User: My target is a cyclic nucleotide-binding domain-containing protein from Stenotrophomonas, possibly just one domain of it.

Target sequence: MKPSITYLHLLRHTPFFASLSTAQLRHAIDHSREWEVAAGTPLLGTATAEGRDDYWVLLDGGWELRYRGQVLRSGHADPGTWFSTTQLGPEPFELVTNAHSYVMQIPAQDMDAMLAQGFDFTARMDAGRALYQRLRDGTRPLTP

Starting minibinder, 66 residues: MKQLVFVRFGRGDEIAARFEYDPEKGVLEVVVQSPEGVERFELNLDLKRFTLEEARRILRELKRRR

In silico complex, binder last:
């Protein structure tokens, strides 16, 4: 049994990984879990204990972050194409797909190691951090 | 309608798993492919919806038994 699409090819076409070499892409694949899920699949939420600090990257499809009574919808080219619970306050949340999606789950320690080795996620991570900071601070949602 | 979840593991774990949950029947079908071969089984689960947390829990139990 194999996935519907090869992950190396998928990552090469995912904006989050646009700056990485082929060797770096293979490293990311080797240090992560890849999920292919139907729309409406909960990925993680407030009750999640294992891997709570992991980084999630939307490779293709779409998802919604439900937090503080707001719904933030993102596609794989948007600032919200990645997510970590470290970006949220203590309030309840849920991350749920809204389309057939391919997502990558990167353990926090492996993401930290890649950053220390010079893997460049800066532009995409900075854009996401800015988005989540507005959400934490109670700034108006980006979409109505 | 049935929920489909497929997962592939990196980091030296050459395991792929397919989960198909039927909320009307309360039945989860699991197919696991590993270097040891293919394993297929069903679980009776009364869930509102199947989540990745449930999938991870099941995979941890399978690894423990191997």
């Amino acid at each position: 049994m194999k996935p519907s699409i090869t992950y190396l090819h998928l990552l090469r076409h995912t904006p989050f990984f646009a700056s990485l070499s082929t060797a770096q892409l293979r490293h990311a694949i080797d240090h992560s879990r890849e999920w292919e899920v139907a729309a409406g699949t909960p990925l993680l939420g407030t009750a999640t204990a294992e891997g709570r600090d992991d980084y999630w990257v939307l490779l293709d499809g779409g998802w919604e972050l439900r937090y503080r009574g707001q719904v933030l919808r993102s596609g794989h080219a948007d600032p919200g194409t990645w997510f970590s619970t470290t970006q949220l306050g203590p309030e309840p949340f849920e991350l749920v797909t809204n389309a057939h999606s391919y997502v990558m789950q990167i353990p926090a320690q492996d993401m930290d190691a890649m950053l220390a080795q010079g893997f460049d996620f800066t532009a995409r991570m900075d854009a996401g951090r800015a988005l989540y900071q507005r959400l934490r601070d109670g700034t108006r949602p980006l979409t109505p | 309608m049935k929920q489909l979840v497929f997962v592939r593991f990196g980091r030296g774990d050459e395991i792929a798993a397919r989960f198909e949950y039927d909320p009307e029947k309360g039945v989860l079908e699991v197919v696991v492919q590993s270097p040891e071969g293919v394993e297929r089984f069903e679980l009776n689960l009364d869930l509102k919806r199947f989540t990745l947390e449930e999938a991870r829990r099941i995979l941890r139990e399978l690894k423990r038994r191997r």

What is the site like?

Advisor: It centers on a target strand running from Arg33 to Val37, where charged and hydrophobic side chains mix, with neighboring loops, helices and Trp56. All structures here are predicted, and every change in binding is computed from them rather than measured.

User: What does E53L do in the binder's helix?

Advisor: It scores below the starting design. Leucine replaces a negative charge with a hydrophobic group, but neither design docks reliably, so contacts cannot explain the drop.

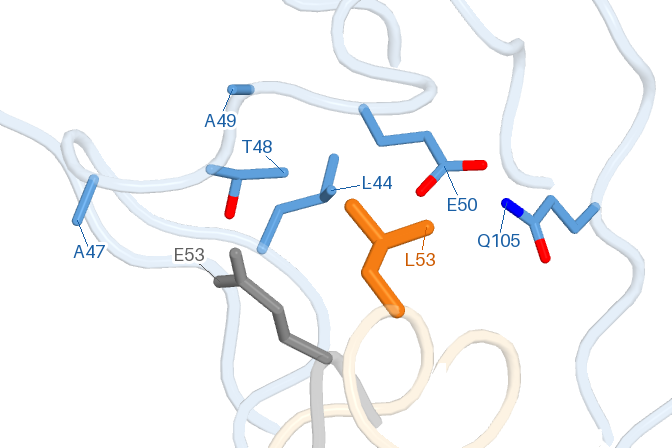
E53L is shown with the old side chain gray, the new one orange and target residues, including Thr48 and Glu50, blue. Here and below, any dashes link polar atoms that lie close in one sampled model; some don't hold up in repeat predictions, and the text doesn't count them.

User: And Q33G, L52V and E53S together?

Advisor: This design comes out behind the start in the prediction. It shortens one side chain in the binder's third strand and two in its helix, and its placement remains uncertain.

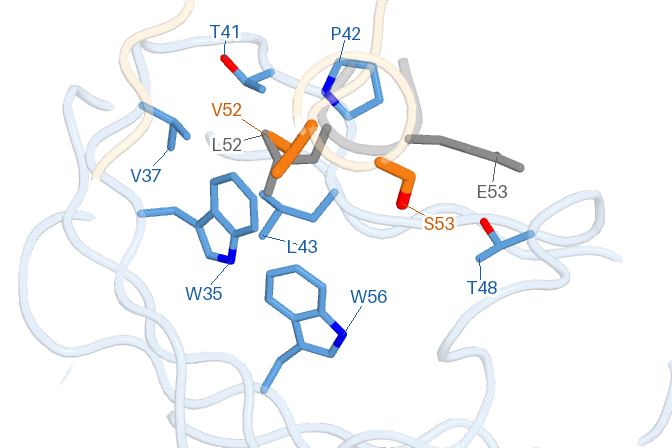
L52V and E53S appear with target Trp35, Pro42 and Thr48.

User: What about V5K?

Advisor: Predicted affinity is lower than at the start. The binder's first strand trades a small hydrophobic residue for a long, charged one, with no dependable pose to interpret.

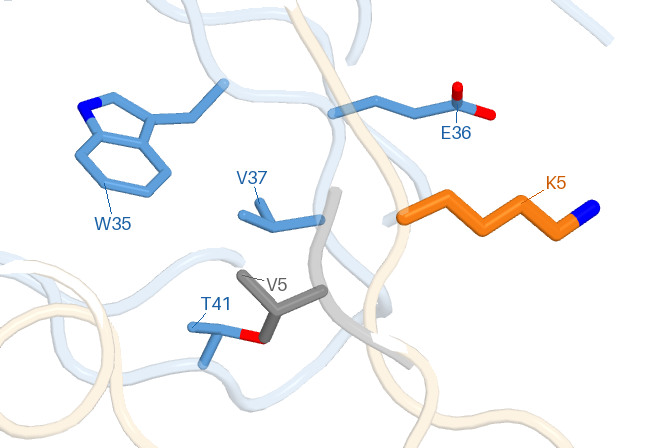
V5K is drawn with target Trp35, Glu36 and Val37.

User: How does L52Y fare?

Advisor: It is expected to reduce affinity relative to the start. The helix gains a bulky aromatic ring, but no clear binding arrangement emerges.

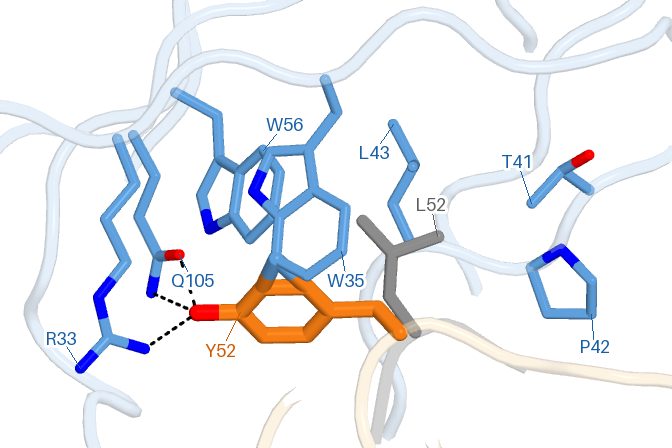
L52Y appears with target Trp35, Leu43 and Trp56.

User: And E53M with R60S?

Advisor: The pair scores below the start, which remains the best design so far. Two charges leave the helix, and docking is too uncertain to suggest a reason.

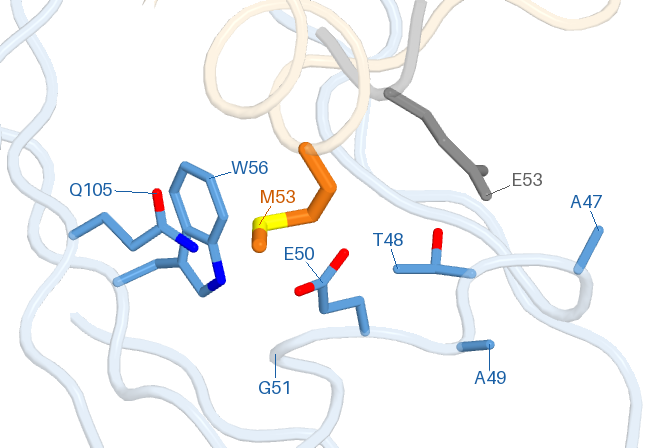
E53M is shown with target Thr48, Glu50 and Trp56.

User: What happens with F9E?

Advisor: Predicted affinity is far higher than at the start. The binder now takes a well-defined pose, with Glu9 on its first strand lying against target Arg33 and forming a salt bridge. Phenylalanine cannot pair charges this way, which plausibly explains the gain. F9E is carried forward.

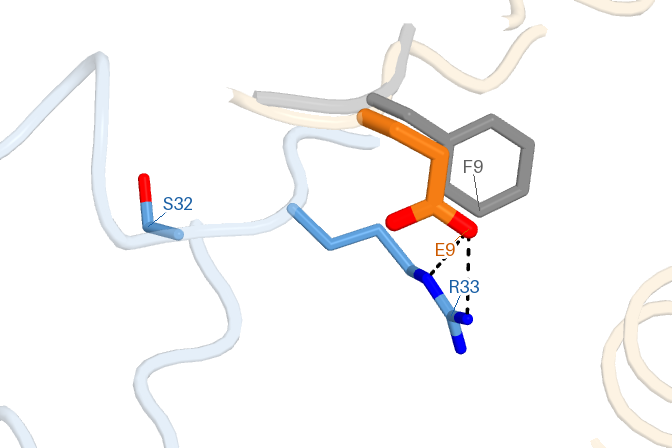
F9E appears with target Ser32 and Arg33.

User: What if V7Y and T51W are added?

Advisor: The design scores far below the F9E design. Binder Val7 had rested against target Arg33 and Trp35, and binder Thr51, in a loop, against target Pro42. With two large rings there, the pose is no longer reliable. Crowding is plausible, though neither mutation is isolated.

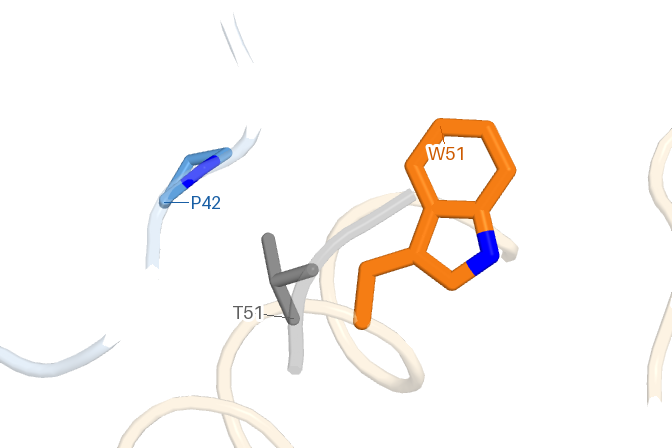
T51W is laid onto the earlier design's pose beside target Pro42.

User: And E9A?

Advisor: It is expected to reduce affinity compared with the best design so far. Alanine only grazes target Ser32 and Arg33, the salt bridge disappears, and binder Leu59 leaves target Trp35. This supports a role for the negative charge, so Glu9 stays.

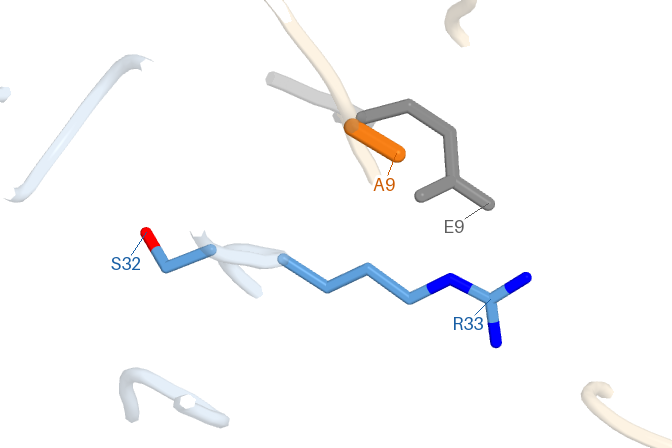
E9A is drawn with target Ser32 and Arg33.

User: What does F6R do?

Advisor: It scores about level with the best design so far and is not kept. Arginine replaces packing against target Glu36 with a salt bridge, while the backbone hydrogen bond to that residue persists. The two side-chain interactions may be worth about the same.

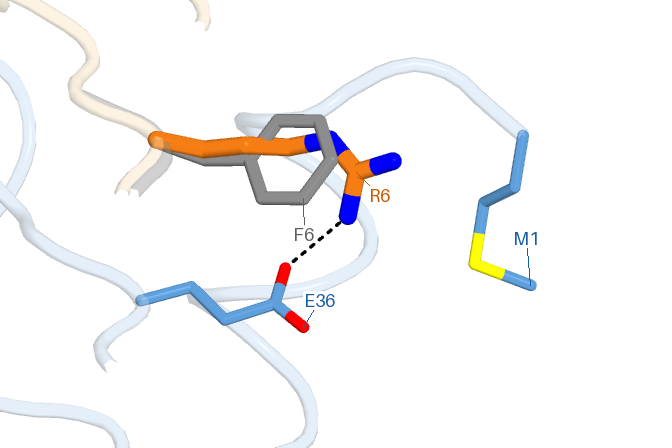
F6R appears with target Met1 and Glu36.

User: How about V7M with T51S?

Advisor: Together they come out ahead in the prediction, and both join F9E in the best design so far. Binder Met7 keeps the contacts with target Arg33 and Trp35, as binder Ser51 does with target Pro42. Flexible methionine may fit that surface better, but its share is unknown.

Elsewhere, binder Arg8, Arg11 and Asp13 gain packing against target Glu34, Asp30 and Pro3, respectively. Backbone hydrogen bonds to target Ser32 and Asp30 are lost, as is binder Leu59's contact with target Trp35.

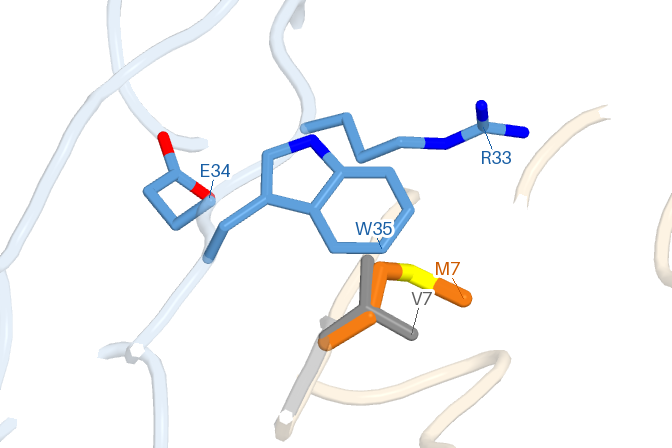
V7M is shown with target Arg33, Glu34 and Trp35.

User: What of L52F, A55V and R56K?

Advisor: Predicted affinity is far lower than for the best design so far. All three original helix residues touch target Trp35. Binder Leu52 also nestles among target Val37, Thr41, Leu43 and Trp56, while binder Arg56 hydrogen-bonds to the target Leu43 backbone. The mutated design has no trustworthy pose, perhaps because this closely fitted face tolerates little reshaping.

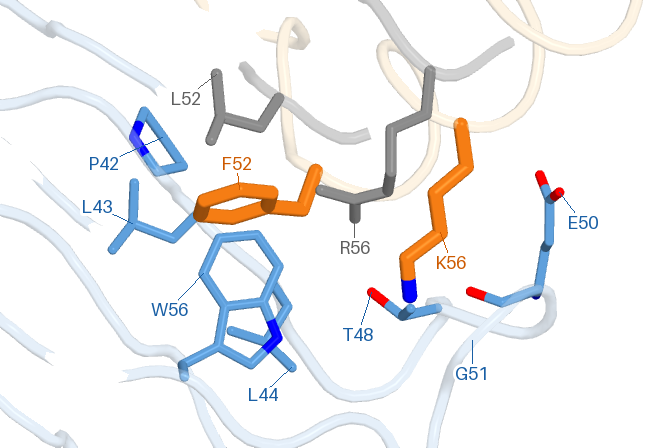
L52F and R56K are laid onto the earlier design's pose near target Pro42, Leu43 and Trp56.

User: And D13E with L52P?

Advisor: That pair falls far behind in the prediction. Binder Glu13 loses the loop's contact with target Pro3. Binder Pro52 loses target Val37 and Trp56, plus the backbone hydrogen bond to target Pro42, consistent with proline lacking an amide hydrogen. Binder Arg56 also approaches the like-charged target Arg33. New salt bridges to target Asp110 and Glu94 apparently do not compensate.

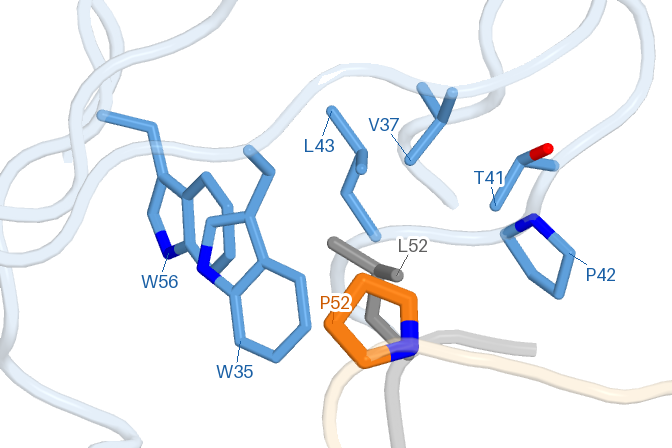
L52P appears with target Trp35, Pro42 and Leu43.

User: What do L4M, R11A and R49K do?

Advisor: They are expected to enhance affinity, and all three enter the best design so far. In the loop, binder Ala11 keeps arginine's contact with target Asp30 and adds a backbone hydrogen bond to it. Binder Arg8 gains a hydrogen bond to the target Ser32 backbone.

Meanwhile, binder Met4 gives up a backbone bond to target Ala38, and binder Lys49 only brushes target Gly40, where arginine had hydrogen-bonded. Better seating of the loop may outweigh these losses, though no single mutation can take the credit.

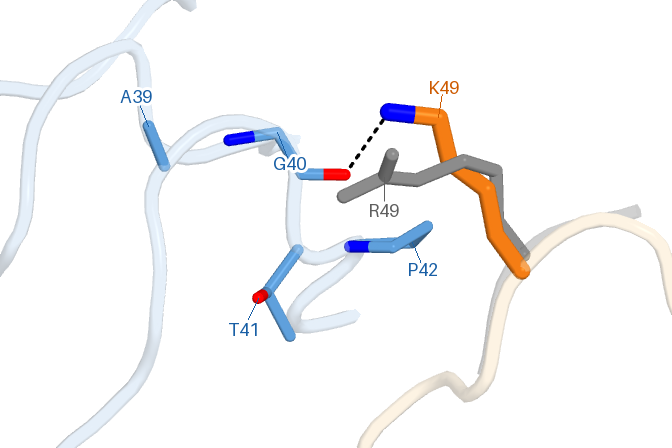
R49K is drawn with target Gly40 and Pro42.

User: How about M7L, L52E and E53R?

Advisor: This design scores far below the best design so far. The binder shifts to another pose: its position 7 leaves target Arg33 and Trp35, its position 53 loses a hydrogen bond to target Thr48, and its Glu52 merely skims target Ala38 and Ala39. The cost of burying a charge in leucine's hydrophobic niche probably contributes.

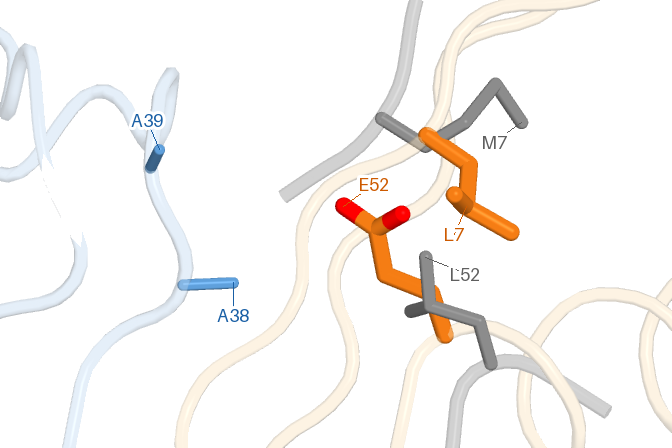
L52E and M7L are shown with target Ala38 and Ala39, the old binder laid onto the new pose.

User: And R8N, L52I and A55T?

Advisor: Predicted affinity is much lower. Binder Arg8 had reached target Pro3, Tyr7 and Ile29, hydrogen-bonded to the target backbone and formed a salt bridge with target Glu34. Short, neutral asparagine keeps only the backbone bond to Glu34. Binder Ile52 loses target Val37 and Thr41, while binder Thr55 still meets target Trp35. Position 8 changes most visibly, but the effects cannot be separated.

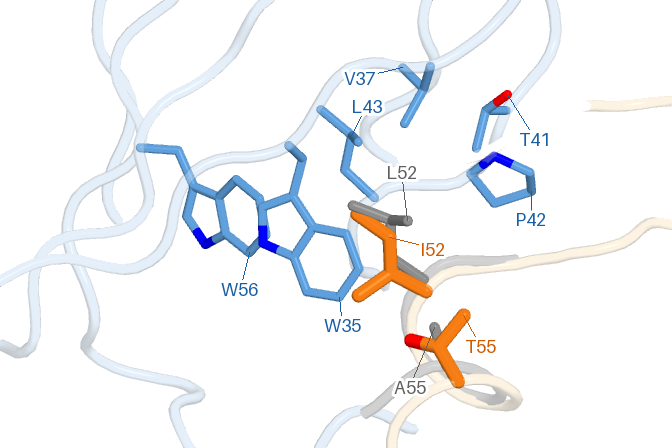
L52I and A55T appear with target Trp35, Val37 and Trp56.

User: What about F6Y with D13E?

Advisor: They come out behind the best design so far in the prediction. Binder Tyr6 meets target Glu36 just as phenylalanine does. Binder Asp13, however, had touched target Pro3 and hydrogen-bonded to target Ser4, and glutamate holds neither. Since the charge is unchanged, side-chain length may be what matters there.

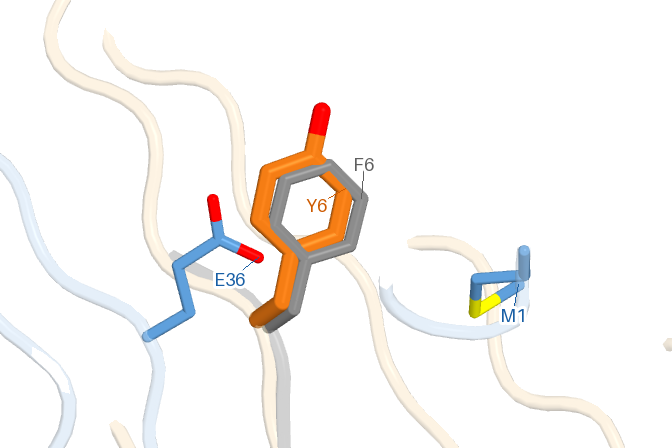
F6Y is shown with target Met1 and Glu36.

User: What does S51W do alone?

Advisor: It is expected to reduce affinity greatly. Binder Ser51 sits against target Pro42, and with tryptophan the design no longer docks convincingly. Serine and threonine both allow a defined pose, whereas both designs with tryptophan here lose it, suggesting limited room.

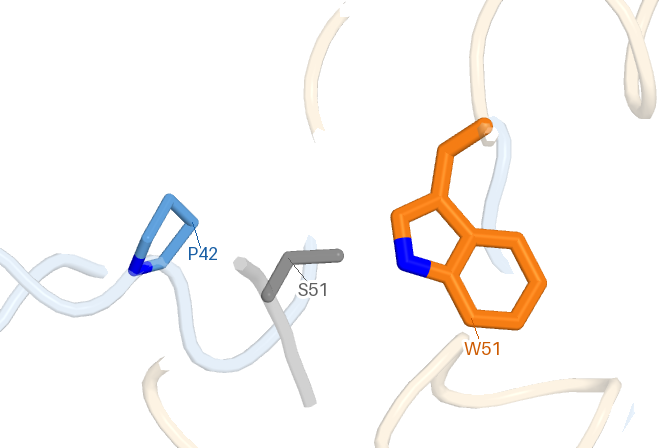
S51W is laid onto the earlier design's pose next to target Pro42.

User: And F6E with A11R?

Advisor: The pair scores far below the best design so far. Binder Glu6 keeps its backbone bond but puts a negative charge beside target Glu36. Binder Arg11 trades target Asp30 for a salt bridge with target Asp110, and binder Arg8 loses its hydrogen bonds to target Ile29 and Ser32. Both repulsion and a displaced loop could contribute.

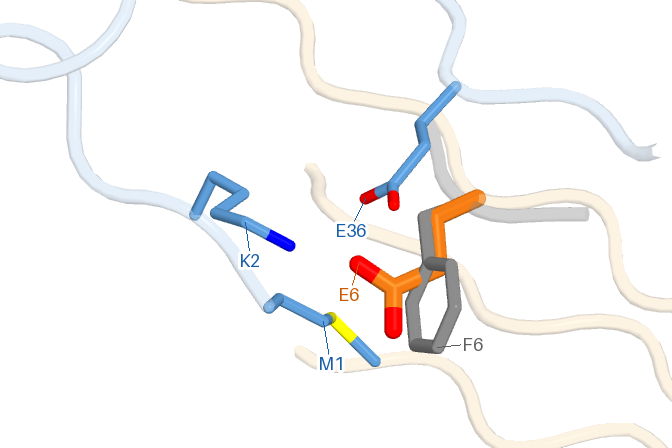
F6E appears with target Met1, Lys2 and Glu36.

User: How do Q3T and D13Y fare?

Advisor: They come out far behind in the prediction. Binder Thr3 loses glutamine's hydrogen bond to target Thr41, perhaps for lack of reach. Binder Tyr13 touches target Met1 and Pro3 and makes a backbone bond to Met1, but gives up the bonds to target Ser4. Binder Arg8 again loses its bonds to target Ile29 and Ser32.

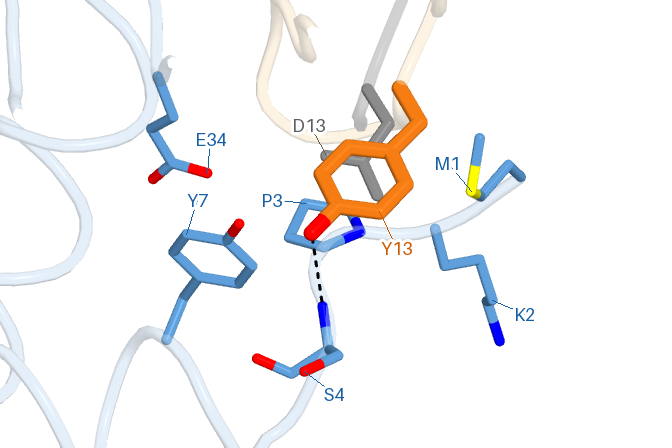
D13Y is drawn with target Met1, Pro3 and Ser4.

User: Which design is best overall?

Advisor: The one carrying L4M, V7M, F9E, R11A, R49K and T51S. It scores far above the start and has a confidently predicted interface.

Its sequence: MKQMVFMREGAGDEIAARFEYDPEKGVLEVVVQSPEGVERFELNLDLKKFSLEEARRILRELKRRR

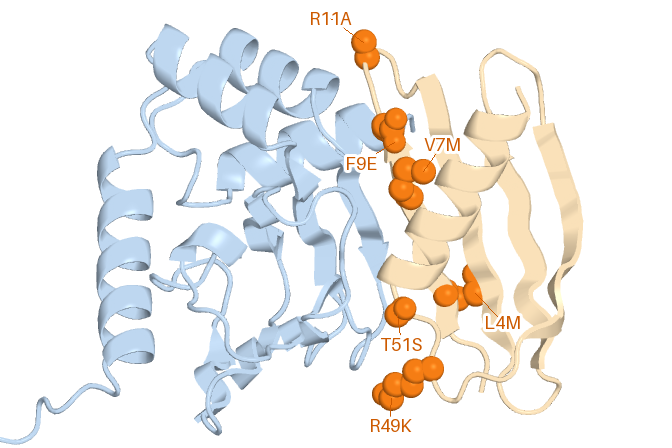
The whole final complex shows the target pale blue and the binder pale orange, with side chains that differ from the start as orange spheres.

User: So what does this target want from a binder?

Advisor: The predictions favor a binder strand and loop that pair backbone to backbone with target Asp30, Ser32, Glu34 and Glu36. The clearest side-chain preference is binder Glu9 opposite target Arg33. Evidence from combined mutations also favors a long, positive Arg8, a flexible Met7, a small Ala11 and a short, hydrogen-bonding Asp13 on the binder. Its position 6 accepts phenylalanine or arginine.

On the binder's helix, they favor Leu52 in the hydrophobic patch around target Trp35, Leu43 and Trp56, supported by binder Ala55 and Arg56, with a small residue just before it at position 51.

They disfavor tryptophan at binder position 51 and, less directly, a negative charge facing target Glu36 or a larger residue at binder position 13. Every design replacing binder Leu52 scores lower, though most carry other mutations too. Added salt bridges do not by themselves raise predicted affinity, so the packing and backbone hydrogen bonds appear worth preserving.